Side-chain replacements in an antibody Fv against an ArnR1-like winged helix-turn-helix protein

The target was an ArnR1-like winged helix-turn-helix domain-containing protein from Sulfolobaceae: MIENRRRTKTEIIYSILRGCSEGSKKTRLMYLAKLNYSVFMKYIYKMKEMNLIELNEGKCVLTDKGKRVLELLDKYMEIYSKLNEVRMKLEELMQTES

The starting Fv, with each chain numbered sequentially, was: VH: QVQLQESGPGLVKPSETLSLTCTVSGFSVSDYFLHWVRQAPGKGLEWLGVIVNEENVEYNTPFTSRLTISVDTSKNQFSLKLSSVTAADTAVYYCARDMGFYFDHWGQGTLVTVSS VL: EIVLTQSPDFQSVTPKEKVTITCRASQSVRKYLHWYQQKPDQSPKLLIKHASTLESGIPSRFSGSGSGTDFTLTINSLEAEDAATYYCQQKLSLPWTFGQGTKLEIK

A model of the two together, with the target as the first chain:
């Protein structure tokens, strides 16, 4: 279920990991993650502490653990998208006629 | 060769606006976090703010009402404007580049004196 | 805001001696503590990043240690050219802050 309020921490981490798999610089990662500077820096420090990413010369690269987490998140997001499709179909079919 | 260079008037009158430009070479302003730091005579270093792009700037809390940091990608420059200055704003002003978690390159600094 | 307190404020030292400068943070900065050297009339220069990693081109007589709240910069066998003011900086939590500085002079 995708909520209309704000993204989850998992979605934000996923966006950053995707960007790092491309070797993106910090400014591009911040844009892709749709974060302001202060929030972005907090996530980057947390993800470095979790040993998911490394920063070299302003570029983000995944650790081996980060690559594994990204693979699982790719699958997680695919499953979540399919769950939402089914939910939306159920809601459409279960609508009252009046 | 990575280089940053501050420029602007060395003397500013009280209540007026201090305006500085940092010209960079060896890298693009759009690829790095760019900071302003100042140092009052005989004092330590004070972080003023950072710019990522025109829509994403962070200021140190005491300066939020007076400080504007902007960037001009076509000229490979970023700038500082500090309004309503007083003698307390007299300092050497540095621009600096953020390399991950630390400032790896600094400009040479420019002294700005606020005096009537 | 995280306050960094350096010690000593000033030290007069003899060449070839070992010098130790400390930096204490008001709360944990983990390893996100960096050291800069500022010679008279010059801009700061990065020496040590992430508490203990020596910046490229910096002499091996410089070393850093610590994590959390207590950090140390060490200069083994001081050289005359090391006369400068040394600053620690944290970049874990905004605003980014610096210690008040430690000035080293040669006797």
């Amino acid at each position: 279920m995708i909520e209309n309020r704000r993204r989850t921490k998992t979605e934000i981490i996923y966006s950053i990991l995707r960007g790092c798999s491309e070797g993106s610089k910090k400014t591009r990662l911040m844009y892709l993650a749709k974060l302001n500077y202060s929030v972005f820096m907090k996530y980057i420090y947390k993800m470095k502490e979790m040993n998911l990413i490394e920063l070299n010369e302003g570029k983000c690269v995944l650790t081996d653990k980060g690559k594994r987490v990204l693979e699982l998140l790719d699958k997680y997001m695919e499953i979540y998208s399919k769950l939402n499709e089914v939910r939306m179909k159920l809601e459409e079919l279960m609508q009252t006629e009046s | 060769q990575v280089q940053l260079q501050e420029s602007g008037p060395g003397l500013v009158k009280p209540s007026e606006t201090l305006s500085l430009t940092c010209t960079v070479s060896g890298f693009s302003v759009s690829d790095y976090f760019l900071h302003w730091v100042r140092q009052a005579p005989g004092k330590g270093l004070e972080w003023l703010g950072v710019i990522v792009n025109e829509e994403n700037v962070e200021y140190n809390t005491p300066f939020t009402s007076r400080l504007t940091i902007s960037v001009d990608t076509s000229k490979n420059q970023f700038s500082l404007k500090l309004s309503s200055v007083t003698a307390a704003d007299t300092a050497v002003y540095y621009c600096a580049r953020d390399m991950g978690f630390y400032f790896d390159h600094w400009g040479q600094g420019t002294l700005v004196t606020v005096s009537s | 805001e995280i306050v960094l307190t350096q010690s000593p404020d000033f030290q007069s030292v003899t060449p070839k001696e070992k010098v130790t400068i400390t930096c204490r943070a008001s709360q944990s900065v983990r390893k996100y503590l960096h050291w800069y050297q500022q010679k008279p009339d010059q801009s700061p220069k990065l020496l040590i990043k992430h508490a203990s990693t020596l910046e490229s081109g910096i002499p091996s007589r410089f070393s850093g240690s610590g994590s959390g709240t207590d950090f140390t910069l060490t200069i083994n066998s001081l050289e005359a050219e090391d006369a400068a003011t040394y600053y620690c900086q944290q970049k874990l939590s905004l605003p980014w802050t610096f210690g008040q500085g430690t000035k080293l002079e040669i006797k």

All structures and binding effects described here were predicted by computation, and none was measured.

VL Tyr32→Val appeared to have no effect on predicted binding. In CDR-L1, the tyrosine had rested against target Tyr45 and Lys48. Valine kept only the Tyr45 contact, and VL Lys91 lost its backbone hydrogen bond to that residue. Neither loss seemed costly, and the starting design remained the reference, the best design so far.

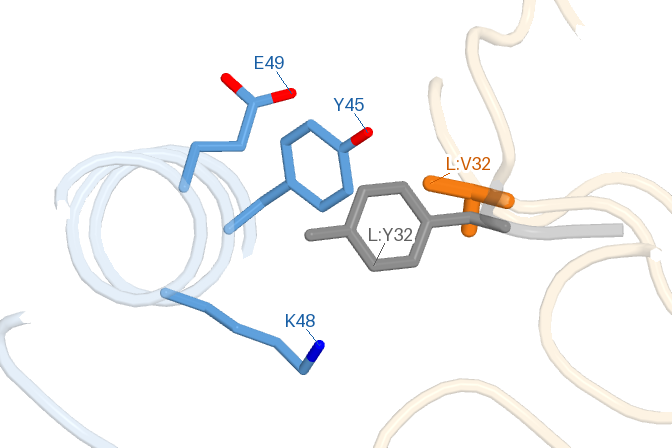
VL Tyr32→Val, with the old side chain gray, the new one orange, and target Tyr45, Lys48 and Glu49 blue. These views use one predicted model apiece and draw its polar contacts as dashes; the text goes by what most predictions agree on, which may be fewer bonds.

VL Leu92→Val was expected to leave the strength of the complex unchanged. The CDR-L3 leucine had lain against target Tyr45, which the shorter valine only grazed, while VH Met99 gained contact with target Gly58. The reference kept leucine.

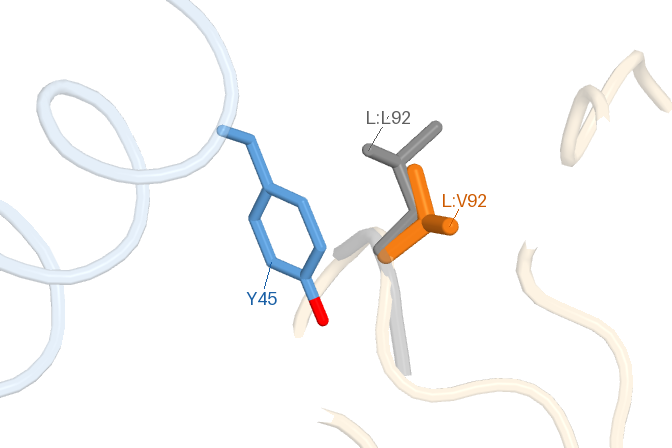
VL Leu92→Val beside target Tyr45.

When it came to VH Val52→Ile, predicted binding got worse. Valine in CDR-H2 had fitted against Thr27, Met30 and Tyr37 on the target's helices. The mutant could not be placed reliably, so it is only an inference that this spot lacked room for another methyl group.

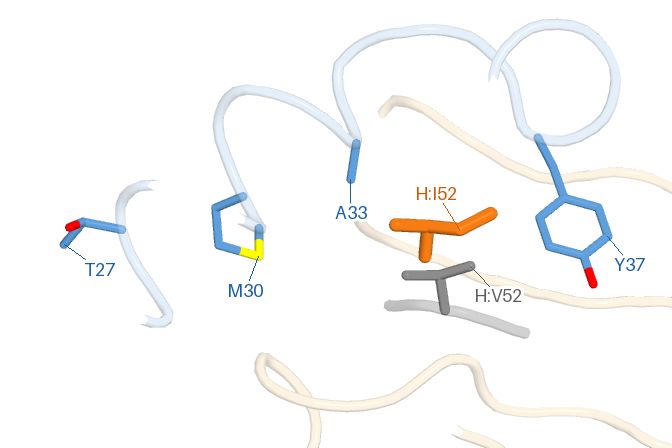
VH Val52→Ile with target Thr27, Met30, Ala33 and Tyr37.

The VH Asp98→Arg mutant was predicted to bind far less strongly than the reference. The CDR-H3 aspartate had formed a salt bridge with target Lys26. No dependable arrangement emerged for the mutant, but a long, positive side chain would plausibly turn that attraction into repulsion and crowding.

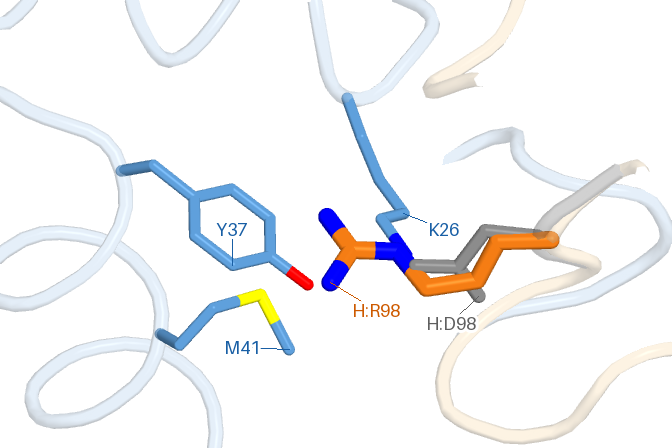
VH Asp98→Arg laid onto the reference pose, with target Lys26, Tyr37 and Met41.

VL Tyr32→Phe appeared to make no difference to computed binding. Without its hydroxyl, the ring still met target Tyr45 and touched Glu49 instead of Lys48. As with valine, the hydroxyl seemed dispensable, but the reference stayed as it was.

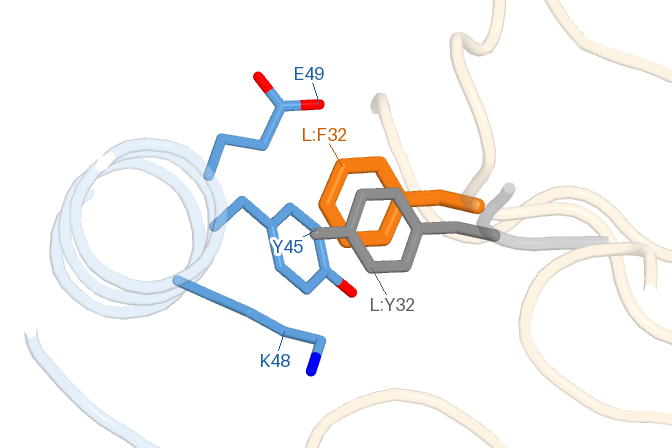
VL Tyr32→Phe near target Tyr45, Lys48 and Glu49.

VH Phe33→Leu was expected to weaken the complex. This CDR-H1 ring had nestled among target Lys26, Thr27, Met30, Tyr37 and Phe40, a patch rich in aromatic and aliphatic surface. Leucine probably covered it less well, although the mutant's position was too uncertain to assign contacts.

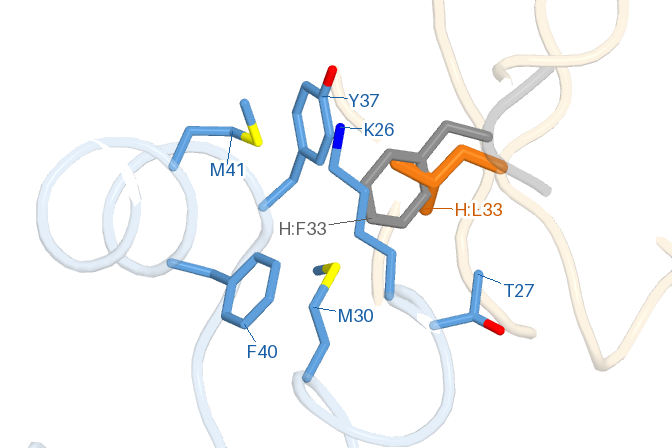
VH Phe33→Leu among target Lys26, Thr27, Met30, Tyr37, Phe40 and Met41.

With VL Lys91→Ser, predicted binding got much better, and this mutant became the reference. The CDR-L3 lysine had made a hydrogen bond to target Tyr37 and a backbone hydrogen bond to target Tyr45. Serine gave up the former, kept the latter and added a side-chain bond to Tyr45.

Other contacts shifted too. VH Phe101 left target Lys48 and gained Tyr37 and Phe40, VH Met99 reached target Gly58, and VL Trp96 lost its hydrogen bond to target Tyr37. Removing a long, charged side chain may have let the aromatic surfaces settle together more closely.

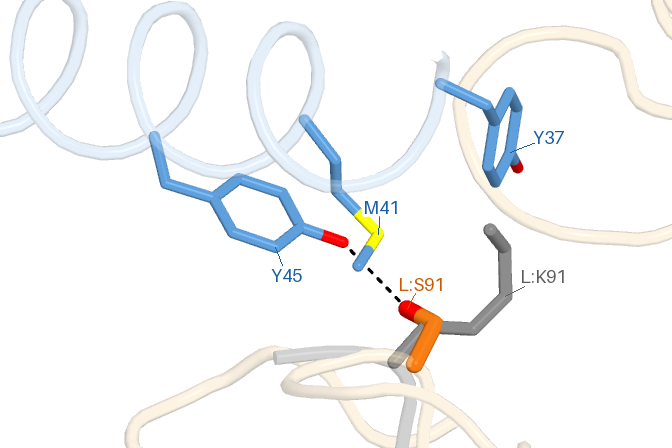
VL Lys91→Ser with target Tyr37, Met41 and Tyr45.

The VH Phe33→Trp mutant seemed, as modelled, to bind less strongly than the new reference. Tryptophan retained the phenylalanine's partners and added a hydrogen bond to target Thr27. VH Asn56 also gained a bond to the backbone of target Leu35, and VH Asp98 a salt bridge to target Lys26. However, target Thr27 lost its hydrogen bond with VH Ser30 and its contact with VH Val52, and VH Met99 parted from target Gly58. The larger ring may have disturbed its neighbours more than the new bonds repaid.

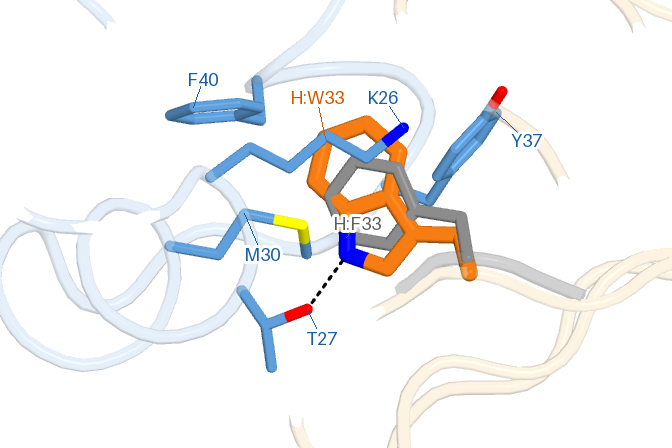
VH Phe33→Trp among target Lys26, Thr27, Met30, Tyr37 and Phe40.

VH Tyr32→Glu appeared to improve predicted binding and was carried forward alongside VL Ser91. The CDR-H1 tyrosine had only brushed target Lys26 and Thr27, whereas glutamate formed a salt bridge with Lys26. The gain probably came from exchanging an underused ring for a charge complementary to this basic part of the target.

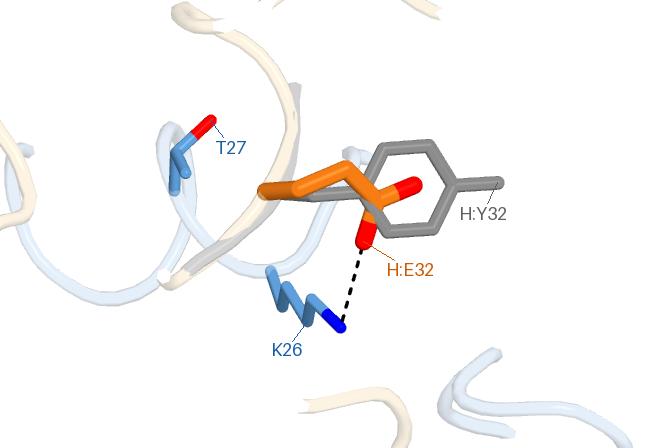
VH Tyr32→Glu beside target Lys26 and Thr27.

VL Ser91→Asp was expected to weaken the complex greatly. Aspartate lay against target Tyr45 and still hydrogen-bonded to it, but serine's backbone bond was gone. Since lysine had also fared poorly here, a likely explanation was the cost of stripping water from a charge of either sign among aromatic residues.

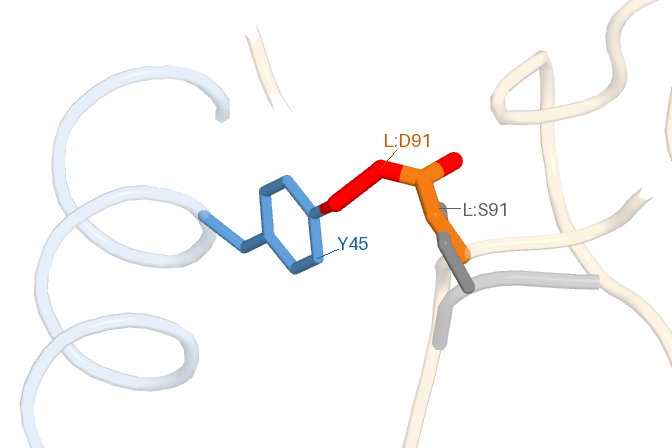
VL Ser91→Asp beside target Tyr45.

As for VL Arg30→Lys, computed binding stayed where it was. Both side chains reached from CDR-L1 to lie against target Glu49 and form a salt bridge, suggesting that either positive group could serve. Arginine was retained.

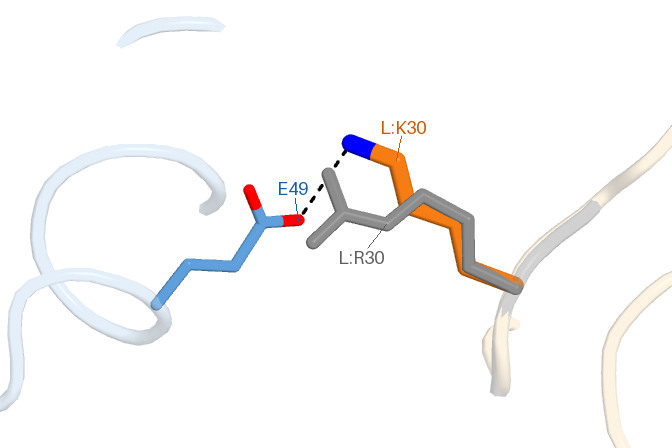
VL Arg30→Lys beside target Glu49.

The VL Ser91→Thr mutant was predicted to bind about as strongly as the reference. Threonine reproduced serine's backbone and side-chain hydrogen bonds to target Tyr45, consistent with a preference for a small, neutral residue bearing a hydroxyl. The extra methyl brought no clear benefit, so serine stayed.

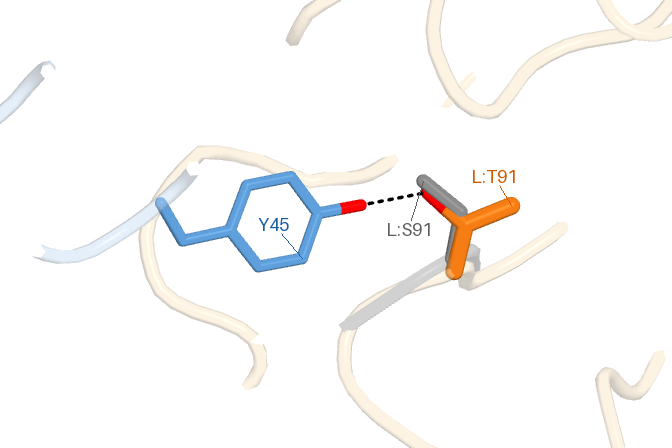
VL Ser91→Thr beside target Tyr45.

VL Leu92→Tyr appeared not to affect modelled binding. In this reference, leucine made only glancing contact with target Met41 and Tyr45, while tyrosine instead formed a backbone hydrogen bond to target Lys42. Together with the valine result, this suggested a tolerant position, and leucine was kept.

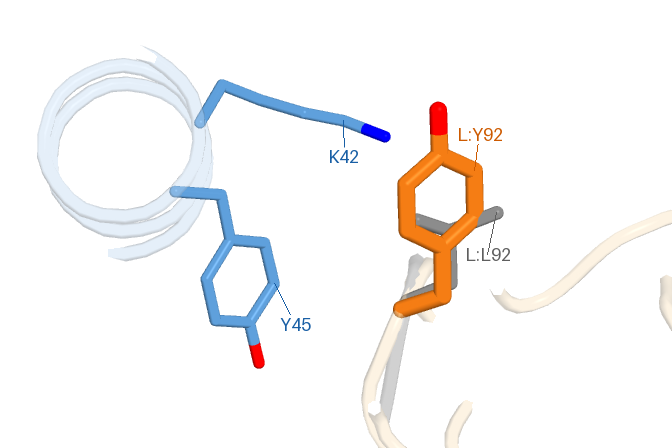
VL Leu92→Tyr near target Lys42 and Tyr45.

VH Phe33→Leu, now made in the presence of VL Ser91 and VH Glu32, was again expected to weaken the complex. Leucine met target Lys26, Thr27, Met30 and Tyr37 but no longer reached Phe40. Target Lys26 switched its salt bridge from VH Glu32 to VH Asp98, VH Asn56 moved from target Met30 to Leu35 and Asn36, and VL Tyr32 lost a hydrogen bond to target Glu49. With tryptophan also unfavorable, phenylalanine seemed the closest match in size and shape.

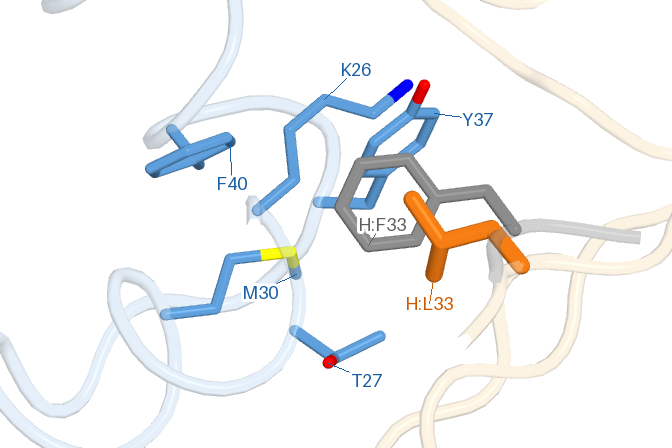
VH Phe33→Leu among target Lys26, Thr27, Met30, Tyr37 and Phe40.

When it came to VH Glu58→Asp, predicted binding held steady. The CDR-H2 glutamate only skimmed target Asn36, Tyr37 and Ser38, and aspartate skimmed the last two. There was apparently little to lose by shortening it, and the reference kept glutamate.

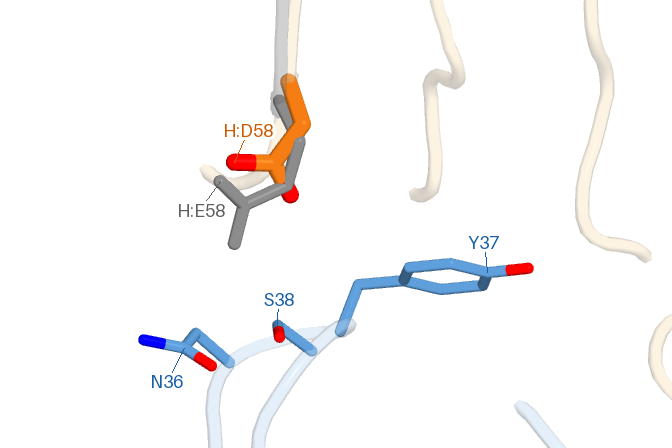
VH Glu58→Asp near target Asn36, Tyr37 and Ser38.

The VL Tyr32→Thr mutant seemed, by computation, to bind about as strongly as the reference and was not adopted. Threonine stayed against target Tyr45 but lacked the tyrosine's hydrogen bond to Glu49, while VL Leu94 gained contact with target Met41. Every residue tried here touched target Tyr45, which may explain why they performed alike.

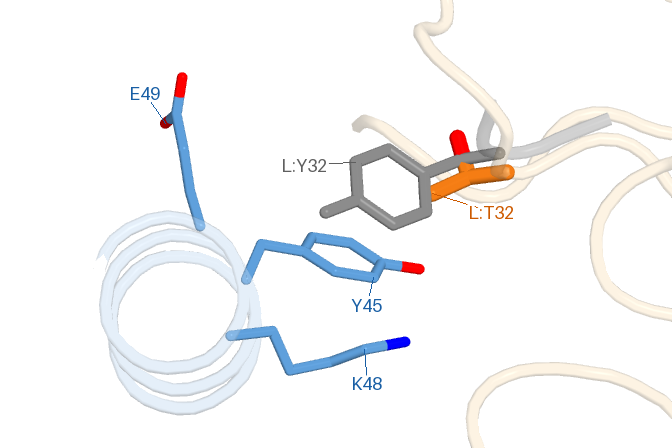
VL Tyr32→Thr near target Tyr45, Lys48 and Glu49.

The best design overall carried VL Lys91→Ser and VH Tyr32→Glu. It had a confidently modelled interface and was predicted to bind far better than the starting Fv. Its sequence was: VH: QVQLQESGPGLVKPSETLSLTCTVSGFSVSDEFLHWVRQAPGKGLEWLGVIVNEENVEYNTPFTSRLTISVDTSKNQFSLKLSSVTAADTAVYYCARDMGFYFDHWGQGTLVTVSS VL: EIVLTQSPDFQSVTPKEKVTITCRASQSVRKYLHWYQQKPDQSPKLLIKHASTLESGIPSRFSGSGSGTDFTLTINSLEAEDAATYYCQQSLSLPWTFGQGTKLEIK

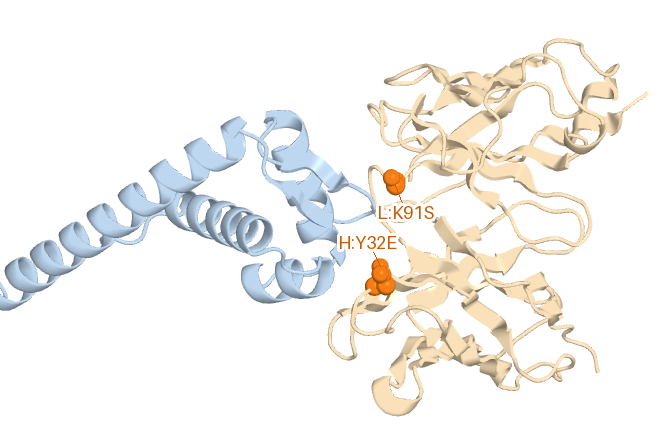
The whole final complex, with the target pale blue, the Fv pale orange, and side chains that differ from the start as orange spheres.

Overall, the predictions favored a closely fitted aromatic core with complementary charges around it. VH Phe33 and VH Val52 covered the target's helical surface around Thr27, Met30 and Tyr37, and each outperformed the alternatives tried. VH Phe101 and VL Trp96 extended this core over target Tyr37 and Met41, although neither was varied. At VL position 91, the preference was for a small, uncharged serine or threonine able to hydrogen-bond to target Tyr45.

Near target Lys25 and Lys26, the favored design was acidic, with VH Asp31 and VH Glu32 forming salt bridges and VH Asp98 making hydrogen bonds to target Lys26 and Tyr37. Either arginine or lysine at VL position 30 suited target Glu49, while VL positions 32 and 92 and VH position 58 tolerated the replacements tried. The predictions argued against a charge at VL position 91, arginine at VH position 98, the extra bulk of isoleucine at VH position 52, and either shrinking or enlarging VH Phe33.